The target is a small auxin up regulated protein from Liquidambar formosana: MTKKAGIHEKLAPSGFIPIYVGEESRRYVVPVACLSCTMFQALLNQFREEIQASTAGPIKLPCSPQMLEWVLKSCQG

The starting design is a 70-residue minibinder: NARLRALKSKLKKVKNKFKIKKKERRELVEEEGSENTRTARQMKRVLKILERIIEELEEEIKELEEELAN

Here is the predicted structure of the unmutated complex.
Amino acid sequence: MTKKAGIHEKLAPSGFIPIYVGEESRRYVVPVACLSCTMFQALLNQFREEIQASTAGPIKLPCSPQMLEWVLKSCQG
Amino acid sequence: NARLRALKSKLKKVKNKFKIKKKERRELVEEEGSENTRTARQMKRVLKILERIIEELEEEIKELEEELAN
């Protein structure tokens, strides 16, 4: 079901959120269920101050894509 | 006791994750030849947080077991 023909920012499917990492802001689409994952919460807590500084936009983490993928493997399998 | 079972189940899951992720970090360090890369240091900090969570769960379980025994 497509809505908002015209100007589209990067939408994530229902039940997912976008996360951007690293200096190039590489985009990952992550299931919302991962927010309750202990490993992911530990990662977010490490960067809590950076996340609060960008409260108006999507989650941006100053970690490498490799680091995010390492964390997500324990959340998604 | 439902509360005790829930805590033990969570502890088992977190301990298993910790074991796997610690091994994965060790493999990365061996591949890169340094424990001091940014990624290796960030992984270590996440592992320390997991270790703290495990310790808190173990303490909570121990306290609850003592309550139930007395």
């Amino acid at each position: 079901m497509t809505k908002k023909a015209g100007i589209h920012e990067k939408l994530a499917p229902s039940g997912f959120i976008p996360i951007y990492v690293g200096e190039e802001s590489r985009r990952y689409v992550v299931p919302v269920a991962c927010l309750s994952c202990t490993m992911f919460q530990a990662l977010l807590n490490q960067f809590r101050e950076e996340i609060q500084a960008s409260t108006a936009g999507p989650i941006k983490l100053p970690c490498s894509p490799q680091m995010l993928e390492w964390v997500l493997k324990s959340c998604q399998g | 006791n439902a509360r005790l079972r829930a805590l033990k189940s969570k502890l088992k899951k977190v301990k298993n994750k910790f074991k796997i992720k610690k091994k994965e970090r060790r493999e990365l360090v061996e591949e890169e030849g340094s424990e001091n890369t940014r990624t290796a240091r960030q992984m270590k900090r996440v592992l320390k947080i997991l270790e703290r969570i495990i310790e808190e769960l173990e303490e909570e379980i121990k306290e609850l077991e003592e309550e139930l025994a007395n």

The site is mostly helical. One stretch of the target supplies T38, M39, A42, L43, N45 and Q46, another supplies Q66, M67, W70, K73 and S74, and loops add E23, P62, C63 and S64. The binder meets it with two helices: K17, K21 and E24 on the first lie around the target's W70, K73 and S74, while the second, from T39 to L50, runs across the rest.

All structures and outcomes here are computed, and none has been confirmed by experiment. Each mutant carries an edit to the binder and is compared with the parent, meaning the best design so far.

The model says L50V greatly strengthens the interface. The binder's L50 rests against the target's T38 and M39, whereas the shorter valine only grazes these and A42. Elsewhere, binder K17 gains a hydrogen bond to the backbone of target S74 and binder I53 reaches target T38, though binder V46 leaves target W70. The gain may come from the helices settling differently around the smaller side chain. This mutant becomes the parent.

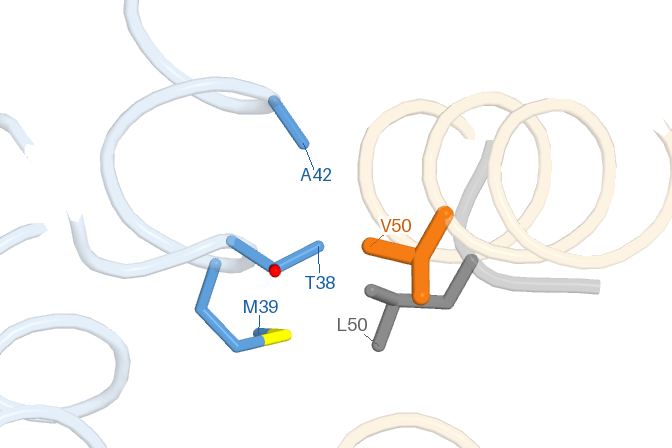
L50V beside target T38, M39 and A42, with the old side chain in gray, the new one in orange and the target's residues in blue. These views use one predicted model apiece and draw its polar contacts as dashes; some don't hold up in repeat predictions, and the text doesn't count them.

E24V is predicted to render the binder far less potent at binding. In the parent, the glutamate on the first helix hydrogen-bonds to the target's W70. Valine is short and has no polar group to offer, and the model finds no reliable placement for the mutant. E24 stays.

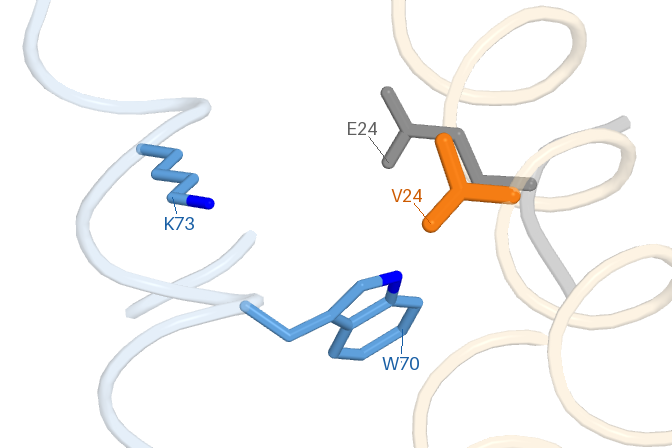
E24V with target W70 and K73.

After K10R, the binder likely binds as before. The lysine only brushes the target's T38, and arginine brushes T38 and Q41, while binder I53 loses its contact with T38. Trading one long, positive side chain for another at the rim seems to matter little, so the parent keeps K10.

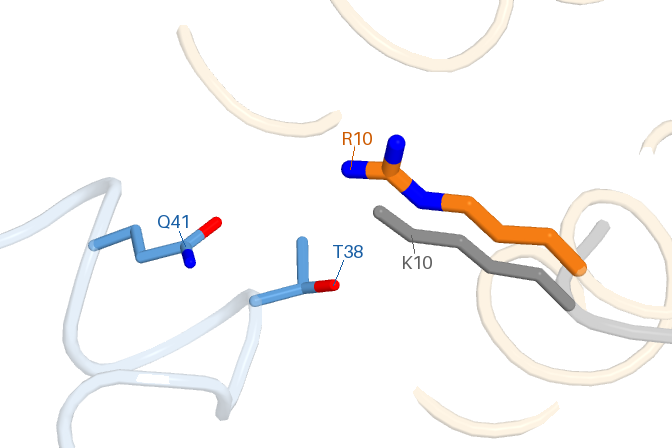
K10R near target T38 and Q41.

The predicted effect of E24D on binding is a reduction. Aspartate keeps the charge and the hydrogen bond to the target's W70, and also lies against that residue, but binder T39 loses contact with target Q66. Being one carbon shorter, aspartate may hold the bond only at the cost of a shift elsewhere. The edit is dropped.

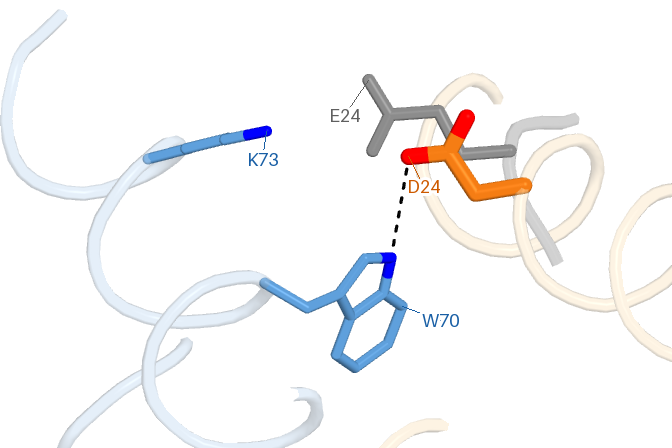
E24D with target W70 and K73.

With K21L, the binder is likely much looser than the parent. The lysine lies against the target's M39, W70 and S74 and hydrogen-bonds to the backbone of W70, so it uses both its carbon chain and its charged tip. Leucine offers only hydrocarbon, and no dependable complex emerges. K21 is retained.

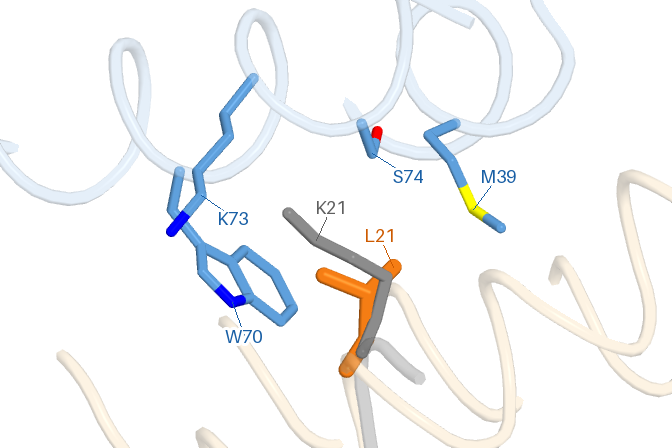
K21L among target M39, W70, K73 and S74.

If E24L is made, the binder is expected to bind far worse. Leucine comes closer to glutamate's length than valine does, yet it cannot hydrogen-bond to the target's W70 either, and again the model cannot place the binder with confidence. Together with aspartate, these mutants suggest that both polarity and reach count here. The parent is unchanged.

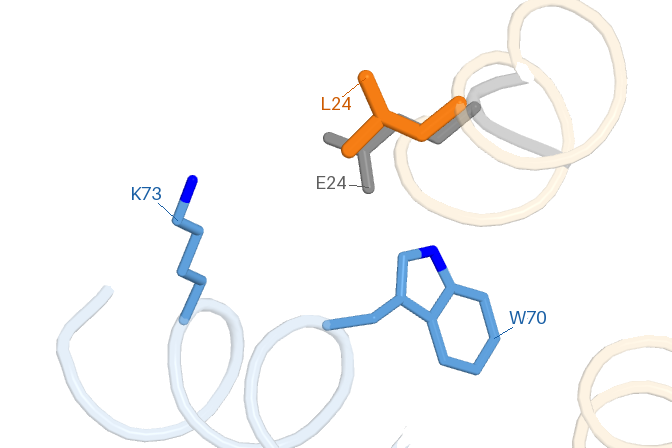
E24L with target W70 and K73.

The model says L28Q leaves the interface about as strong as it was. The leucine, on the first helix, hardly meets the target's Q66, while glutamine forms a hydrogen bond to it. An exposed bond like this may simply replace one to water, with little net gain. The edit is not carried forward.

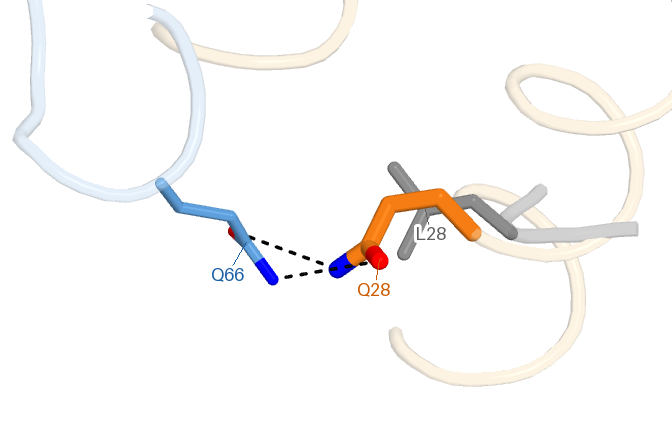
L28Q beside target Q66.

M43Q renders the binder neither more nor less potent in the prediction. Methionine, on the second helix, sits against the target's M67 and W70, and glutamine does the same, although binder T39 slips away from target Q66. Glutamine is uncharged and similar in length, which probably lets it stand in. The parent keeps M43.

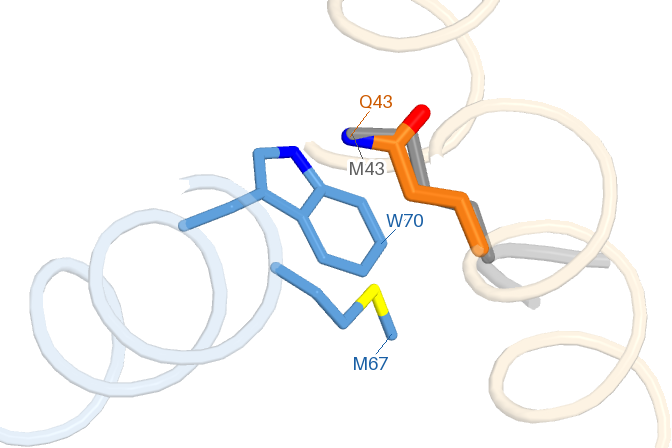
M43Q against target M67 and W70.

After K21Y, the binder likely binds much more loosely. A rigid ring replaces the flexible lysine that fits among the target's M39, W70 and S74 and bonds to the W70 backbone. Tyrosine's hydroxyl does not appear to compensate, and the mutant has no trustworthy docked structure. It is set aside.

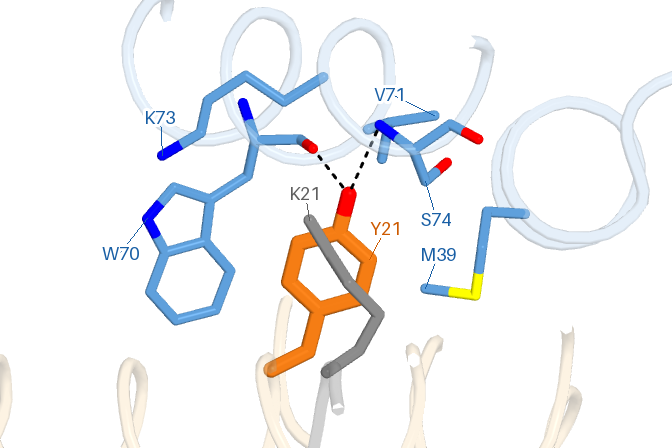
Close-up of K21Y with target M39, W70, V71, K73 and S74.

The computed effect of M43K is a large reduction in binding. The methionine's partners, target M67 and W70, are largely nonpolar, and with lysine the model settles on no convincing arrangement. Since glutamine is tolerated, the likely problem is burying a positive charge against this patch. M43 remains.

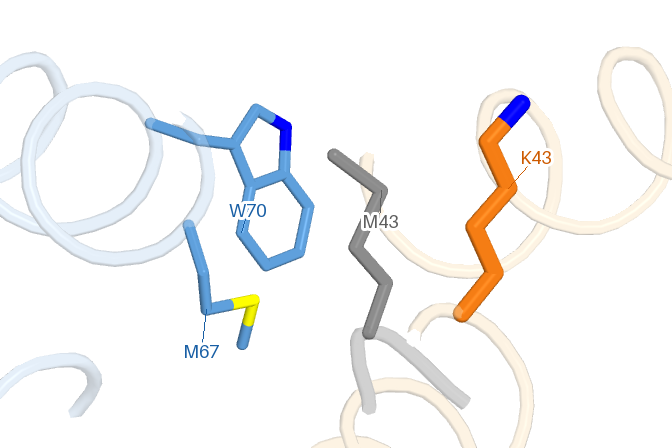
M43K laid onto the parent's pose, with target M67 and W70.

The K21W mutant is likely far looser than the parent. Tryptophan still contacts the target's M39, W70 and S74, but exchanges lysine's hydrogen bond to the W70 backbone for one to S74, and binder K17 loses its bond to the S74 backbone. The bulky ring may disturb how the first helix sits, even while touching the same neighbors. The lysine stays.

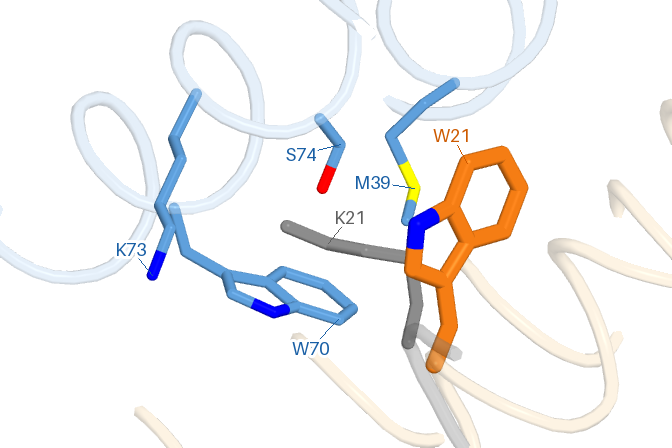
K21W among target M39, W70, K73 and S74.

If T39H is made, the binder should bind about equally well, by the model's estimate. The threonine on the second helix lies against the target's Q66. Histidine keeps that contact, adds a hydrogen bond to Q66 and extends to target M67. The added contacts bring no clear benefit, perhaps because a polar ring is an indifferent partner for methionine, and the edit is not kept.

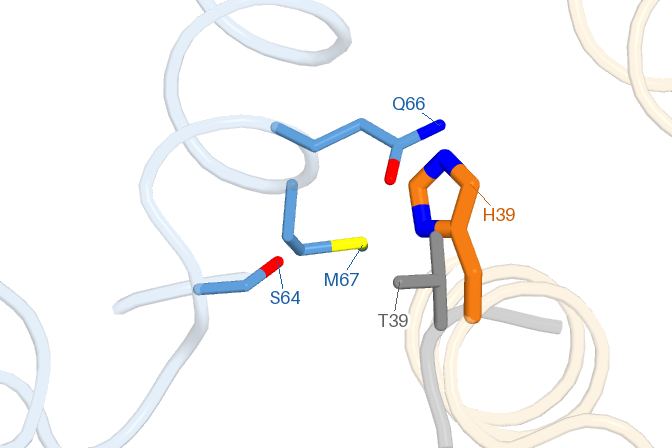
T39H near target S64, Q66 and M67.

The model says T39L strengthens the interface. Where threonine meets only the target's Q66, leucine covers both Q66 and M67. Histidine reaches these too, so the difference plausibly lies in laying a nonpolar side chain on the methionine. This mutant, carrying L50V+T39L, becomes the parent.

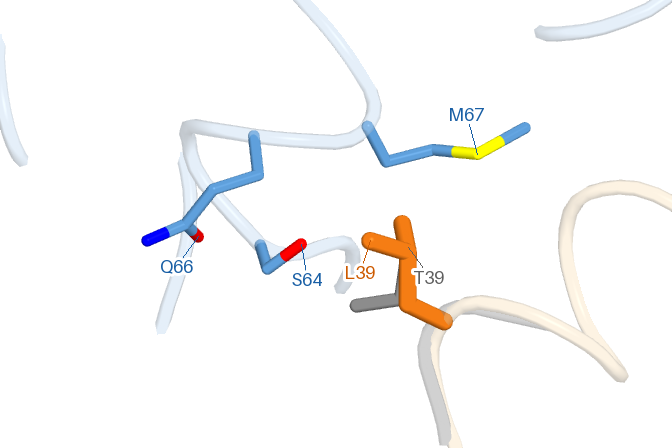
T39L near target S64, Q66 and M67.

K21F is predicted to make the binder much less potent. Phenylalanine cannot reproduce lysine's hydrogen bond to the backbone of target W70, and it brings a stiff ring to the space beside target M39 and S74. As with tyrosine, no reliable complex is found, and the edit is discarded.

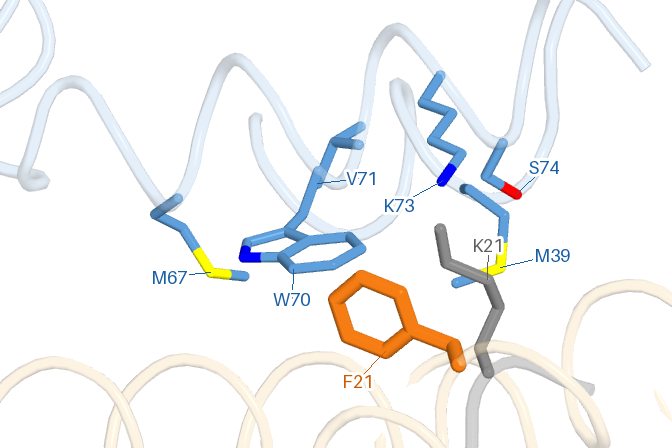
K21F with target M39, M67, W70, V71, K73 and S74.

After K21L, now made on the parent that carries L39, the binder likely binds far more loosely. Lysine's contacts with target M39, W70 and S74 again give way to an uncertain placement. The extra packing on the second helix evidently does not make up for this change on the first, so K21 stays.

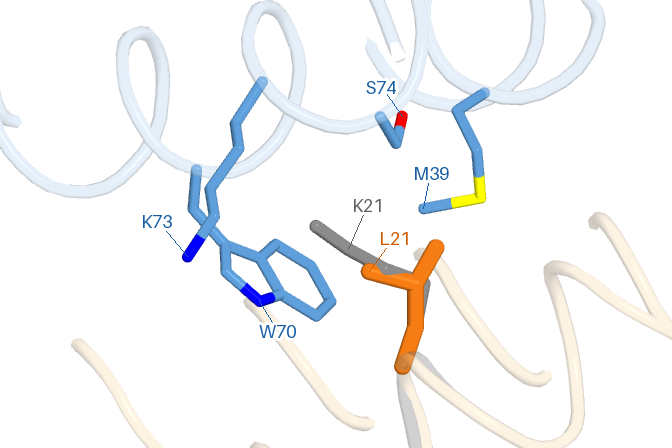
K21L with target M39, W70, K73 and S74.

The predicted effect of R38K is neutral. The binder's arginine hydrogen-bonds to the backbone of P62 in the target's loop, while lysine merely skims that residue. Either this bond contributes little or the retained positive charge does most of the work. The parent keeps R38.

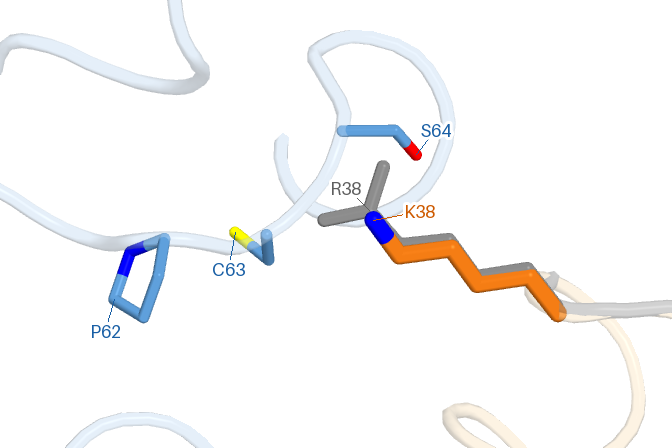
R38K beside target P62, C63 and S64.

With Q42E, the binder is likely tighter than the parent. Glutamate preserves glutamine's packing against the target's C63 and M67 and adds hydrogen bonds to both the backbone and the side chain of target S64. Binder R38 also comes to rest on S64, while binder M43 loses target M67. A carboxylate is a strong acceptor for a backbone NH and a serine hydroxyl, which probably explains the gain. The parent is now L50V+T39L+Q42E.

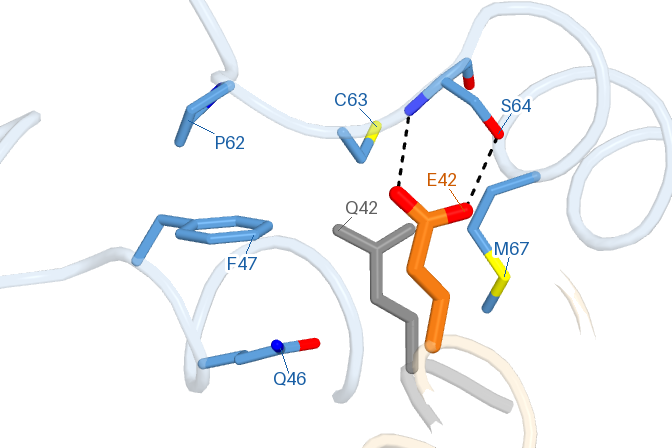
Q42E with target Q46, F47, P62, C63, S64 and M67.

If V50Y is made, the binder is expected to bind just as well. Tyrosine presses on the target's T38, M39 and A42, which valine only grazes. Binder I53 gains contact with target A42, and binder R45 loses target Q46. Since a large ring matches valine, the earlier gain over leucine cannot be a simple rule of size, and the contacts do not fully explain it. V50 stays.

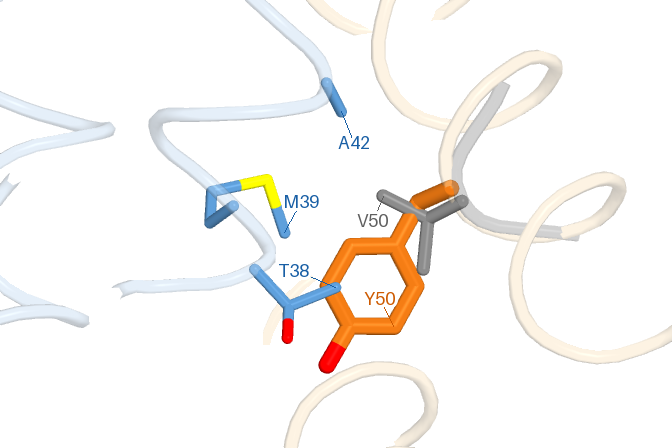
V50Y beside target T38, M39 and A42.

The model says K21E leaves the strength of the interface intact. Like lysine, glutamate lies against the target's M39, W70 and S74, and it hydrogen-bonds to W70 and S74. Binder V46 regains target W70, while binder E24 loses its bond to W70 and binder E42 leaves target C63. Position 21 thus seems to need a slender, flexible side chain with a polar tip, and the charge can have either sign. The parent keeps K21.

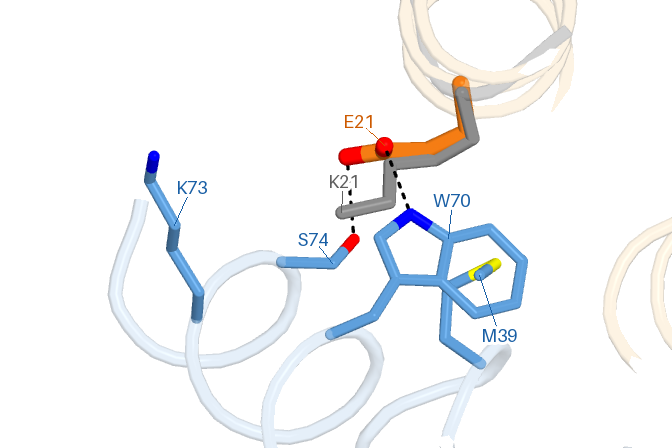
K21E among target M39, W70, K73 and S74.

The best design overall is L50V+T39L+Q42E, which has a confidently modelled interface and is predicted to bind far better than the starting design: NARLRALKSKLKKVKNKFKIKKKERRELVEEEGSENTRLAREMKRVLKIVERIIEELEEEIKELEEELAN

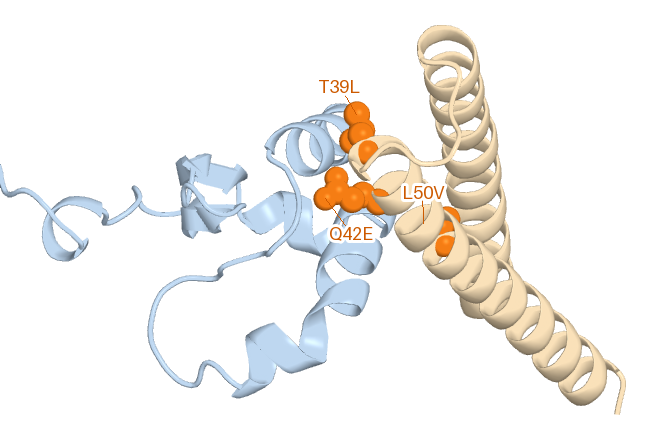
The final complex, with the target in pale blue, the binder in pale orange and the side chains that differ from the start as orange spheres.

The predictions favor a binder that surrounds the target's W70 with polar side chains from the first helix and nonpolar ones, M43 and L47, from the second. Binder position 21 suits lysine or glutamate, while leucine and aromatic rings are strongly disfavored. Position 24 does best with glutamate, since aspartate is predicted to weaken binding and valine or leucine to weaken it greatly. Position 43 accepts methionine or glutamine, but lysine is one to avoid.

Toward the target's loop, the predictions favor leucine at binder position 39, covering target Q66 and M67, and glutamate at 42, accepting hydrogen bonds from target S64. At binder position 50, facing target T38, M39 and A42, they prefer valine to leucine, and tyrosine does as well as valine. Binder positions 10, 28 and 38 tolerate the edits tried, and an added hydrogen bond to target Q66 earns no clear predicted gain.